The target is the regulatory protein GemA from Clostridiaceae.

Target sequence: MMKMNKLSSGQIKKIYASAKELQLDNDLLHTFIFNIVGREHISELTSYEANQVIDELEYKKTGVRKQPYRSNMATDDQIYKIHALERELGWSDNPKRLKGFMRKYCKTDNEKWLTFDKASNLIEALKKVIAREERKVAAQN

Starting minibinder: DIDEEIEEYIKKFIRNLKFILEYSEKVLKRVKEDENPEENREEYERQIRFIKSTAEDAILILELIKEKIKEREEEQ

Modelled complex:
Amino acid sequence: MMKMNKLSSGQIKKIYASAKELQLDNDLLHTFIFNIVGREHISELTSYEANQVIDELEYKKTGVRKQPYRSNMATDDQIYKIHALERELGWSDNPKRLKGFMRKYCKTDNEKWLTFDKASNLIEALKKVIAREERKVAAQN
Amino acid sequence: DIDEEIEEYIKKFIRNLKFILEYSEKVLKRVKEDENPEENREEYERQIRFIKSTAEDAILILELIKEKIKEREEEQ
């Protein structure tokens, strides 16, 4: 029997310590764990799943993630770039233009909920719009 | 299966809302029963931030649900 990835007593103690600090009773802690990893009982957690629970509890304590939902959320640099491209296109005077473009291309108009992949695709789409406008101007001259 | 993905996101959304309801009720009870709530302000603020961040997570799940539904419609 392999012994790797087994839940440790240190991980269990950390989970309960964090729950106590947040004043989560056992019912709420159980619900929280289920929401994150889909396990009904702490004893069923793998070592990996326990670390996910620990990291999420730390986020709830501090309001700061070690990394944003790493594969899922737009970075601050991506958000900055989106608005720089918005300004370059001359769309800043009508915020509905970017919001409409986001709804069509990303299926959301709220930057806070923009995923990393959607933000990357949006940046490339905005660059393509800029390139088309530049070709139109060059062709006129 | 895209229908199964949508159903799982809906379940997760509902569970986050139920968590908020239960936890917020308990926080309110703690504040009402506290003889000196100003001495525990930092703890209550942390608990309210927890509620807020969980609501933000639920909103993200809802946006992902909307995205998946639109993808399904475009395939038709």

All structures and binding changes here are computed predictions, unconfirmed by measurement.

## Trial 1

R30E+F50I+L60Y+E63K gives much lower predicted affinity than the starting binder, which remains the working design. Originally, binder Phe50 nestles against GemA's Leu22, Leu24, Phe32 and Lys60, and binder Arg30 hydrogen-bonds to the target's Gln23 backbone. Binder Leu60 and Glu63 touch GemA's Trp113. The variant cannot be placed reliably, so its contacts are unknown.

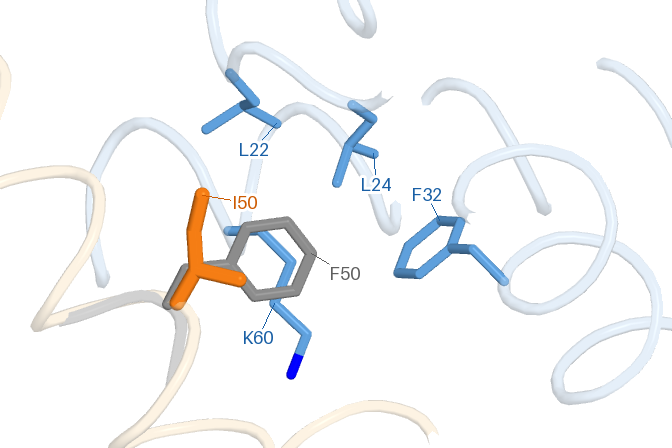
F50I overlaid on the earlier pose, with the old side chain gray, the new orange, and target Leu22, Leu24, Phe32 and Lys60 blue. In every panel, a dashed line is a polar contact in that particular model; the discussion ignores those that don't recur across predictions.

## Trial 2

With F50I+I59L, computed binding goes down sharply. No dependable pose emerges, but binder Ile59 has no lasting target contact to lose, so suspicion falls on position 50. Isoleucine is hydrophobic, yet smaller than phenylalanine and branched near the backbone, and may not span the same patch.

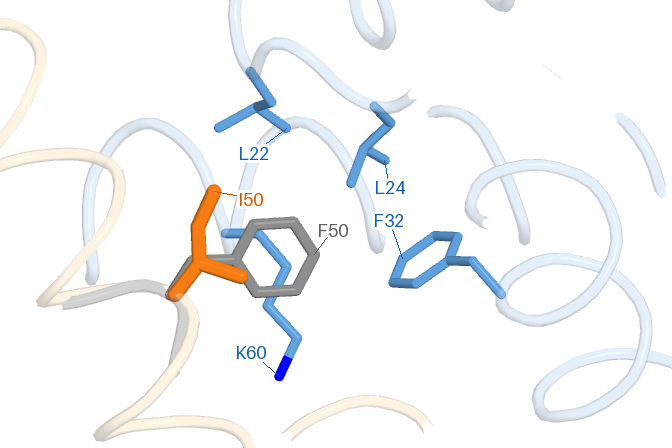
F50I on the earlier pose, beside target Leu22, Leu24, Phe32 and Lys60.

## Trial 3

Y23D+R49S+L64I+E74I is expected to be a far weaker binder. In the working design, Tyr23 on helix 1 lies against GemA's Leu24 and Leu28 and hydrogen-bonds to its Leu22 backbone. A short, charged aspartate probably suits that greasy surface poorly, although the variant's placement is uncertain. E74I also removes the partner in a salt bridge with target Lys107.

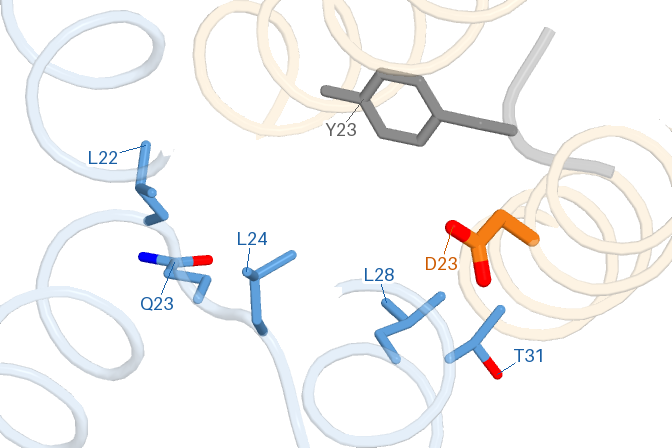
Y23D with target Leu22, Leu24 and Leu28.

## Trial 4

The modelled interface deteriorates severely with Q47I+F50Y+I59M+E63N, leaving no trustworthy pose. Tyrosine keeps the ring at binder position 50 but adds a hydroxyl, which may be costly to bury among nonpolar groups. The other mutations could contribute, since binder Gln47 originally grazes GemA's Leu22 and Gln23, and binder Glu63 meets its Trp113.

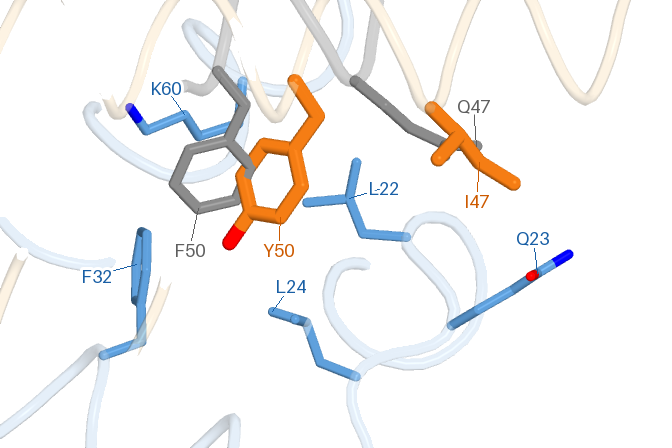
F50Y and Q47I near target Leu22, Gln23, Leu24 and Phe32.

## Trial 5

Predicted binding is greatly reduced by F50I+E56K. Binder Glu56 has no persistent target contact, so losing the ring at position 50 is again the simplest explanation. Without a credible pose, however, an effect of the charge reversal remains possible.

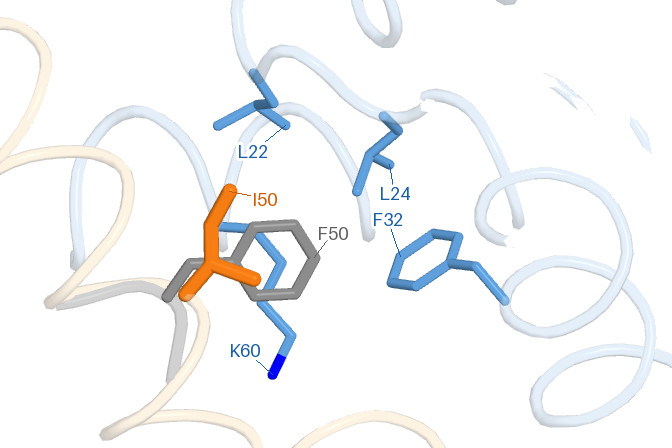
F50I superimposed on the earlier pose, with target Leu22, Leu24, Phe32 and Lys60.

## Trial 6

For Q47M+D57W+I59G+K70W, predicted affinity is lower. Binder Asp57 forms salt bridges with GemA's Lys60 and Arg65, which tryptophan cannot replace, and a flexible glycine may destabilize helix 2. Both explanations are tentative because the variant's position is unresolved.

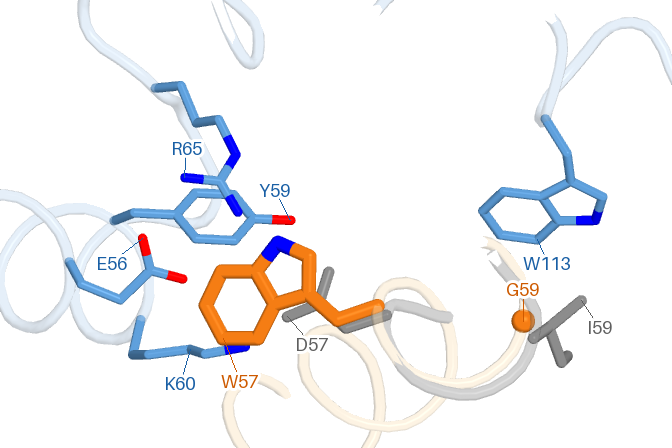
D57W and I59G on the earlier pose, near target Glu56, Lys60 and Arg65.

## Trial 7

F50I+L60E sends computed binding steeply down, and no reliable pose results. Besides removing the Phe50 ring, it puts a charge where binder Leu60 rests against GemA's Met73 and Trp113. Two separate hydrophobic contacts may therefore suffer together.

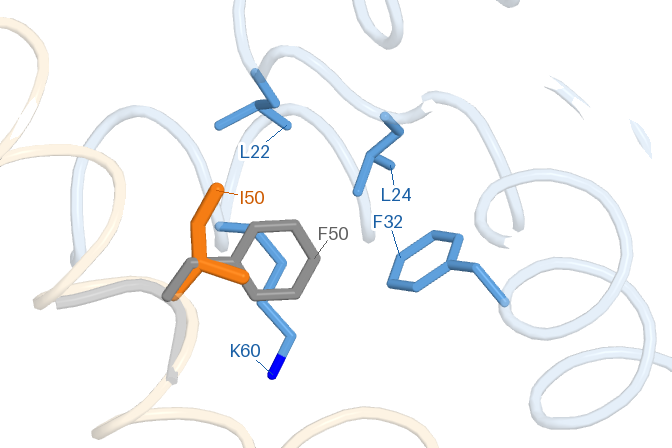
F50I laid onto the earlier pose among target Leu22, Leu24, Phe32 and Lys60.

## Trial 8

R15F+F50I+I59A+L60F is expected to be a weaker binder, though the drop is smaller than in earlier F50I variants. Phenylalanine cannot make binder Arg15's hydrogen bond to GemA's Asn35. A ring at binder position 60 might compensate near target Met73 and Trp113, but the pose is too uncertain to tell.

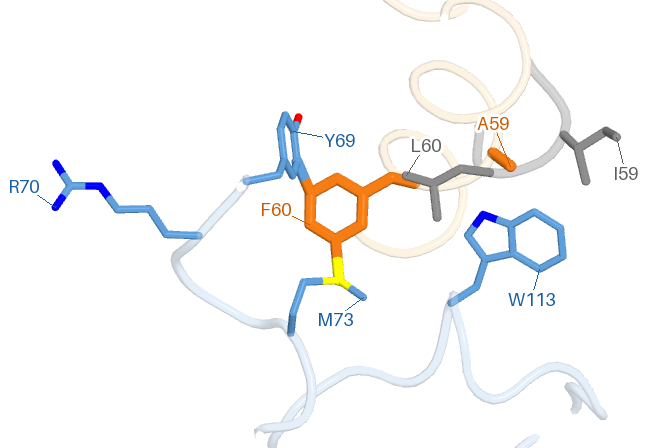
L60F and I59A with target Tyr69, Arg70, Met73 and Trp113.

## Trial 9

With F19L+E63H, predicted binding is essentially unchanged, and the starting binder is still the working design. Binder Phe19 presses against GemA's Leu24, Leu28, Thr31 and Phe32, whereas leucine only brushes the last three. Binder position 63 loses its contact with target Trp113. The pose shifts, and new hydrogen bonds from binder Asn16 and Gln47 to target Asn35 and Gln23, respectively, may offset these losses.

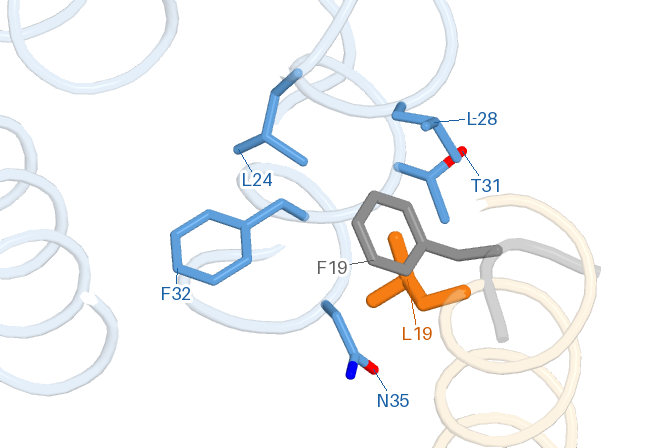
F19L beside target Leu24, Leu28, Thr31 and Phe32.

## Trial 10

Predicted affinity is higher with F19M+E56M, which becomes the working design. The binder's flexible, nonpolar Met19 fits against GemA's Leu28, Thr31 and Phe32, though it gives up Leu24. As the pose adjusts, binder Arg49 reaches target Thr62. Binder Met56 makes no stable target contact, but an indirect contribution cannot be excluded.

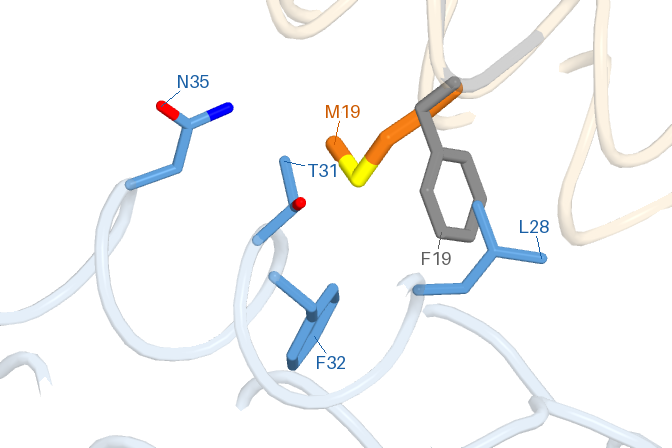
F19M near target Leu28, Thr31 and Phe32, with the old binder overlaid on the new pose.

## Trial 11

R15S+M56G reduces predicted binding and is set aside. Binder Ser15 still hydrogen-bonds to GemA's Asn35 but lacks arginine's packing against that residue and Phe34. Binder Lys12 also lets go of Asn35, and binder Arg49 loses a hydrogen bond to the target's Lys61 backbone. Glycine may additionally loosen helix 2, so either mutation could be responsible.

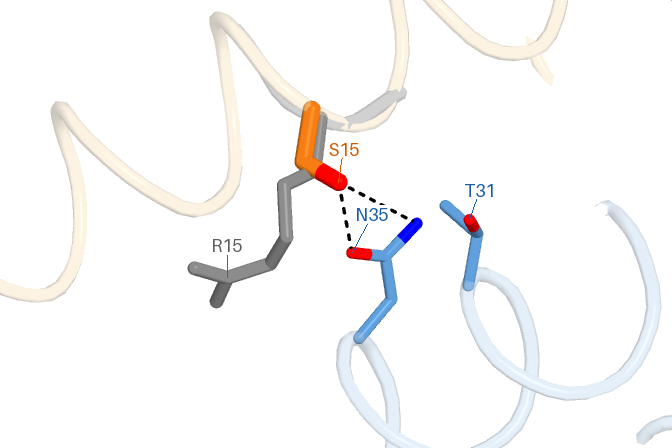
R15S near target Thr31 and Asn35, with the old binder overlaid on the new pose.

## Trial 12

The modelled interface improves with K12L+N16Y+E43S+R46I, and all four mutations carry forward. Binder Leu12 and Tyr16 both lean on GemA's Asn35, which the former Asn16 scarcely reaches. Binder Ile46 keeps arginine's contacts with target Leu22 and Lys61 but not Glu21, while Ser43 gives up a faint contact with target Gln23.

Elsewhere, binder Lys26 and Gln47 gain packing against target Leu28 and Gln23, and binder Met19 slips off target Thr31. The added packing plausibly outweighs the hydrogen bonds lost at binder positions 12, 30 and 46.

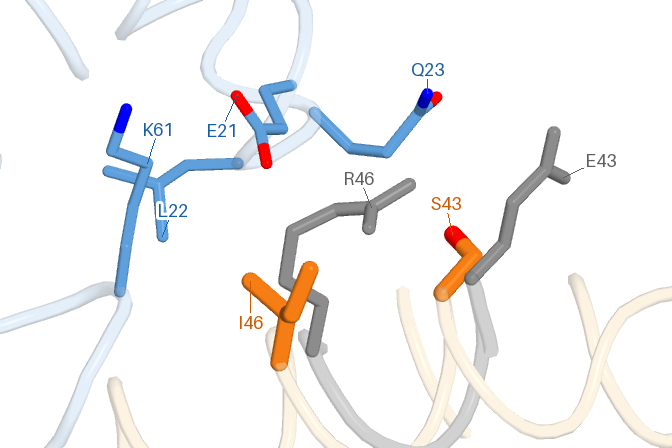
R46I and E43S with target Glu21, Leu22, Gln23 and Lys61.

## Trial 13

After R15I+I46E+F50I+T54W, predicted affinity is far lower, so the working design stands. Along with the Phe50 ring, the binder loses the Arg15 and Thr54 side chains that hydrogen-bond to GemA's Asn35 and Lys60. A bulky tryptophan could also crowd Lys60, though no convincing pose is available to check.

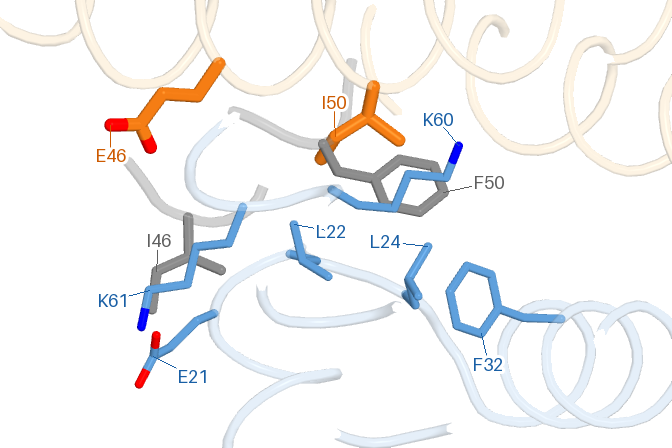
F50I and I46E beside target Leu22, Phe32, Lys60 and Lys61.

## Trial 14

Computed binding goes up substantially with R15S+M19F+D57E, making it the working design. Binder Met19 has by now kept only GemA's Phe32, while the restored Phe19 also covers Leu24, Leu28 and Thr31. Binder Ser15 retains both the packing against target Phe34 and the hydrogen bond to Asn35. Binder Glu57 keeps the salt bridge to target Lys60 but loses the one to Arg65.

The pose shifts, bringing binder Tyr9 and Leu64 onto target Asn110 and Lys112, at the cost of some packing by binder residues 46, 47 and 49. Broader coverage may explain the gain, but no mutation is isolated. Comparison with trials 10 and 11 suggests that a mutation's value depends on what accompanies it.

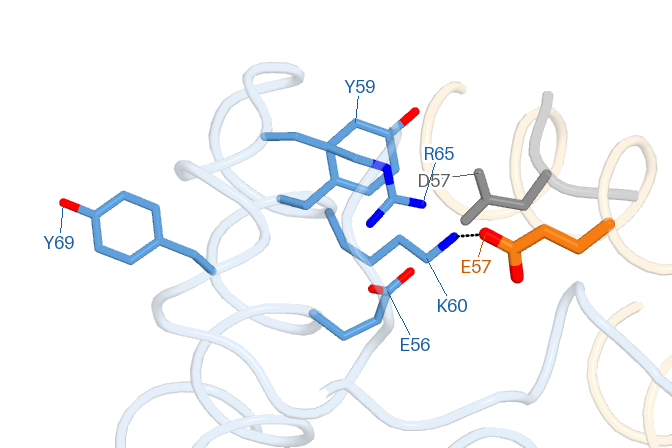
D57E with target Glu56, Tyr59, Lys60 and Arg65.

## Trial 15

F19Y+I61V+L64Y is expected to be a much weaker binder and is not kept. As in trial 4, a hydroxyl is added to a ring facing GemA's hydrophobic patch, where it may lack a bonding partner. The pose is indeterminate, and the contacts of binder Ile61 and Leu64 with target Trp113 and Lys112 could also be disturbed.

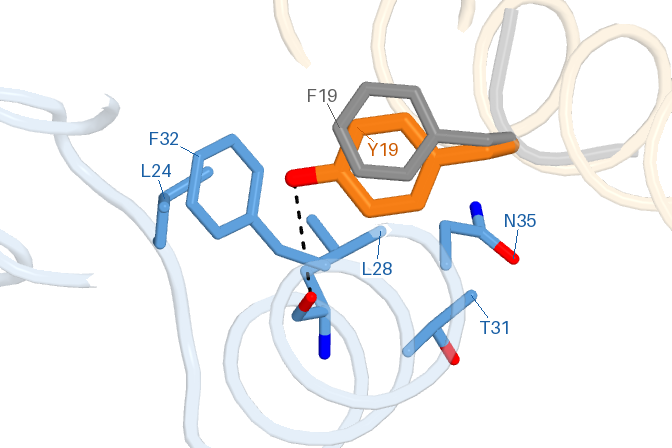
F19Y near target Leu24, Leu28, Thr31 and Phe32.

## Trial 16

Predicted binding is reduced with Y9F+S43K+F50I+K68M, leaving the working design in place. Binder Ile50 reaches GemA's Leu22 and Lys60 but not Leu24 or Phe32, supporting the idea that isoleucine covers too little. The hydrogen bonds from binder Tyr9 and Ser43 to target Asn110 and Gln23 disappear. In the shifted pose, binder Phe9 meets target Met73 and Thr115, and binder Met68 meets target Trp113, but these and other new contacts apparently fail to compensate.

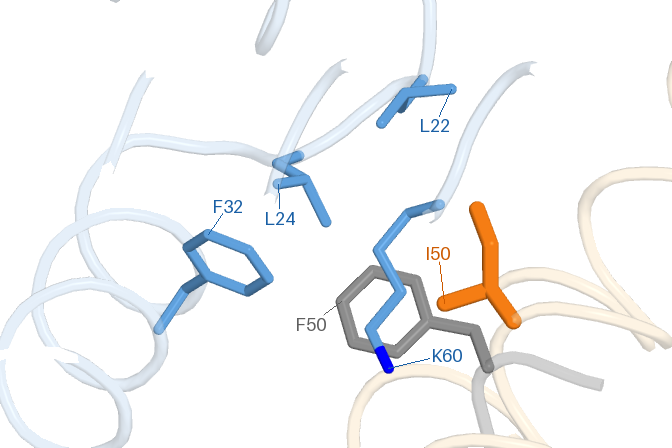
F50I with target Leu22, Leu24, Phe32 and Lys60.

## What GemA wants from a binder

The best design comes from trial 14 and has much higher predicted affinity than the start. It carries K12L+R15S+N16Y+E43S+R46I+E56M+D57E, and its interface is modelled with confidence.

Final sequence: DIDEEIEEYIKLFISYLKFILEYSEKVLKRVKEDENPEENRESYEIQIRFIKSTAMEAILILELIKEKIKEREEEQ

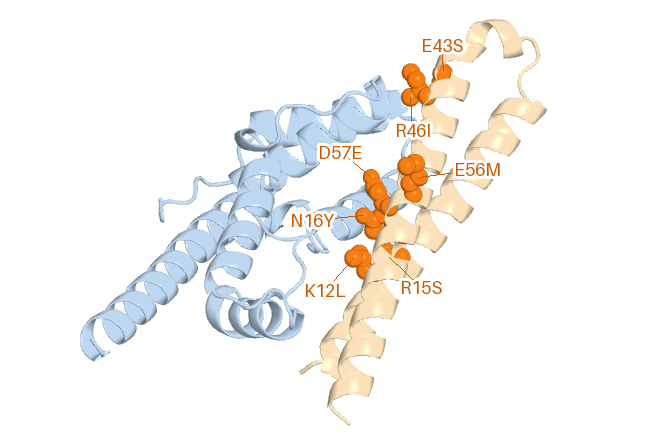
The final complex, with GemA pale blue, the binder pale orange and side chains that differ from the start as orange spheres.

The predictions favor a hydrophobic center in which binder Phe19, Tyr23 and Phe50 cover GemA's Leu22, Leu24, Leu28 and Phe32. Position 19 can accommodate leucine or methionine, although phenylalanine covers the most. Every variant replacing Phe50 has lower predicted affinity, though each also carries other mutations.

Around this center, the favored design supplies complementary charges, pairing binder Lys26 with target Asp25 and an acidic residue 57 with target Lys60. Polar binder residues 30 and 43 hydrogen-bond to GemA's Gln23, and residue 15 to its Asn35. Larger, mostly nonpolar side chains extend the interface, with binder Leu12 and Tyr16 at target Asn35, and binder Tyr9, Ile61 and Leu64 along the target loop from Asn110 to Trp113.

The predictions argue against isoleucine at binder position 50, tyrosine at 19 or 50, acidic residues at 23 or 60, and glycine within helix 2, although each warning is inferred from combined mutations.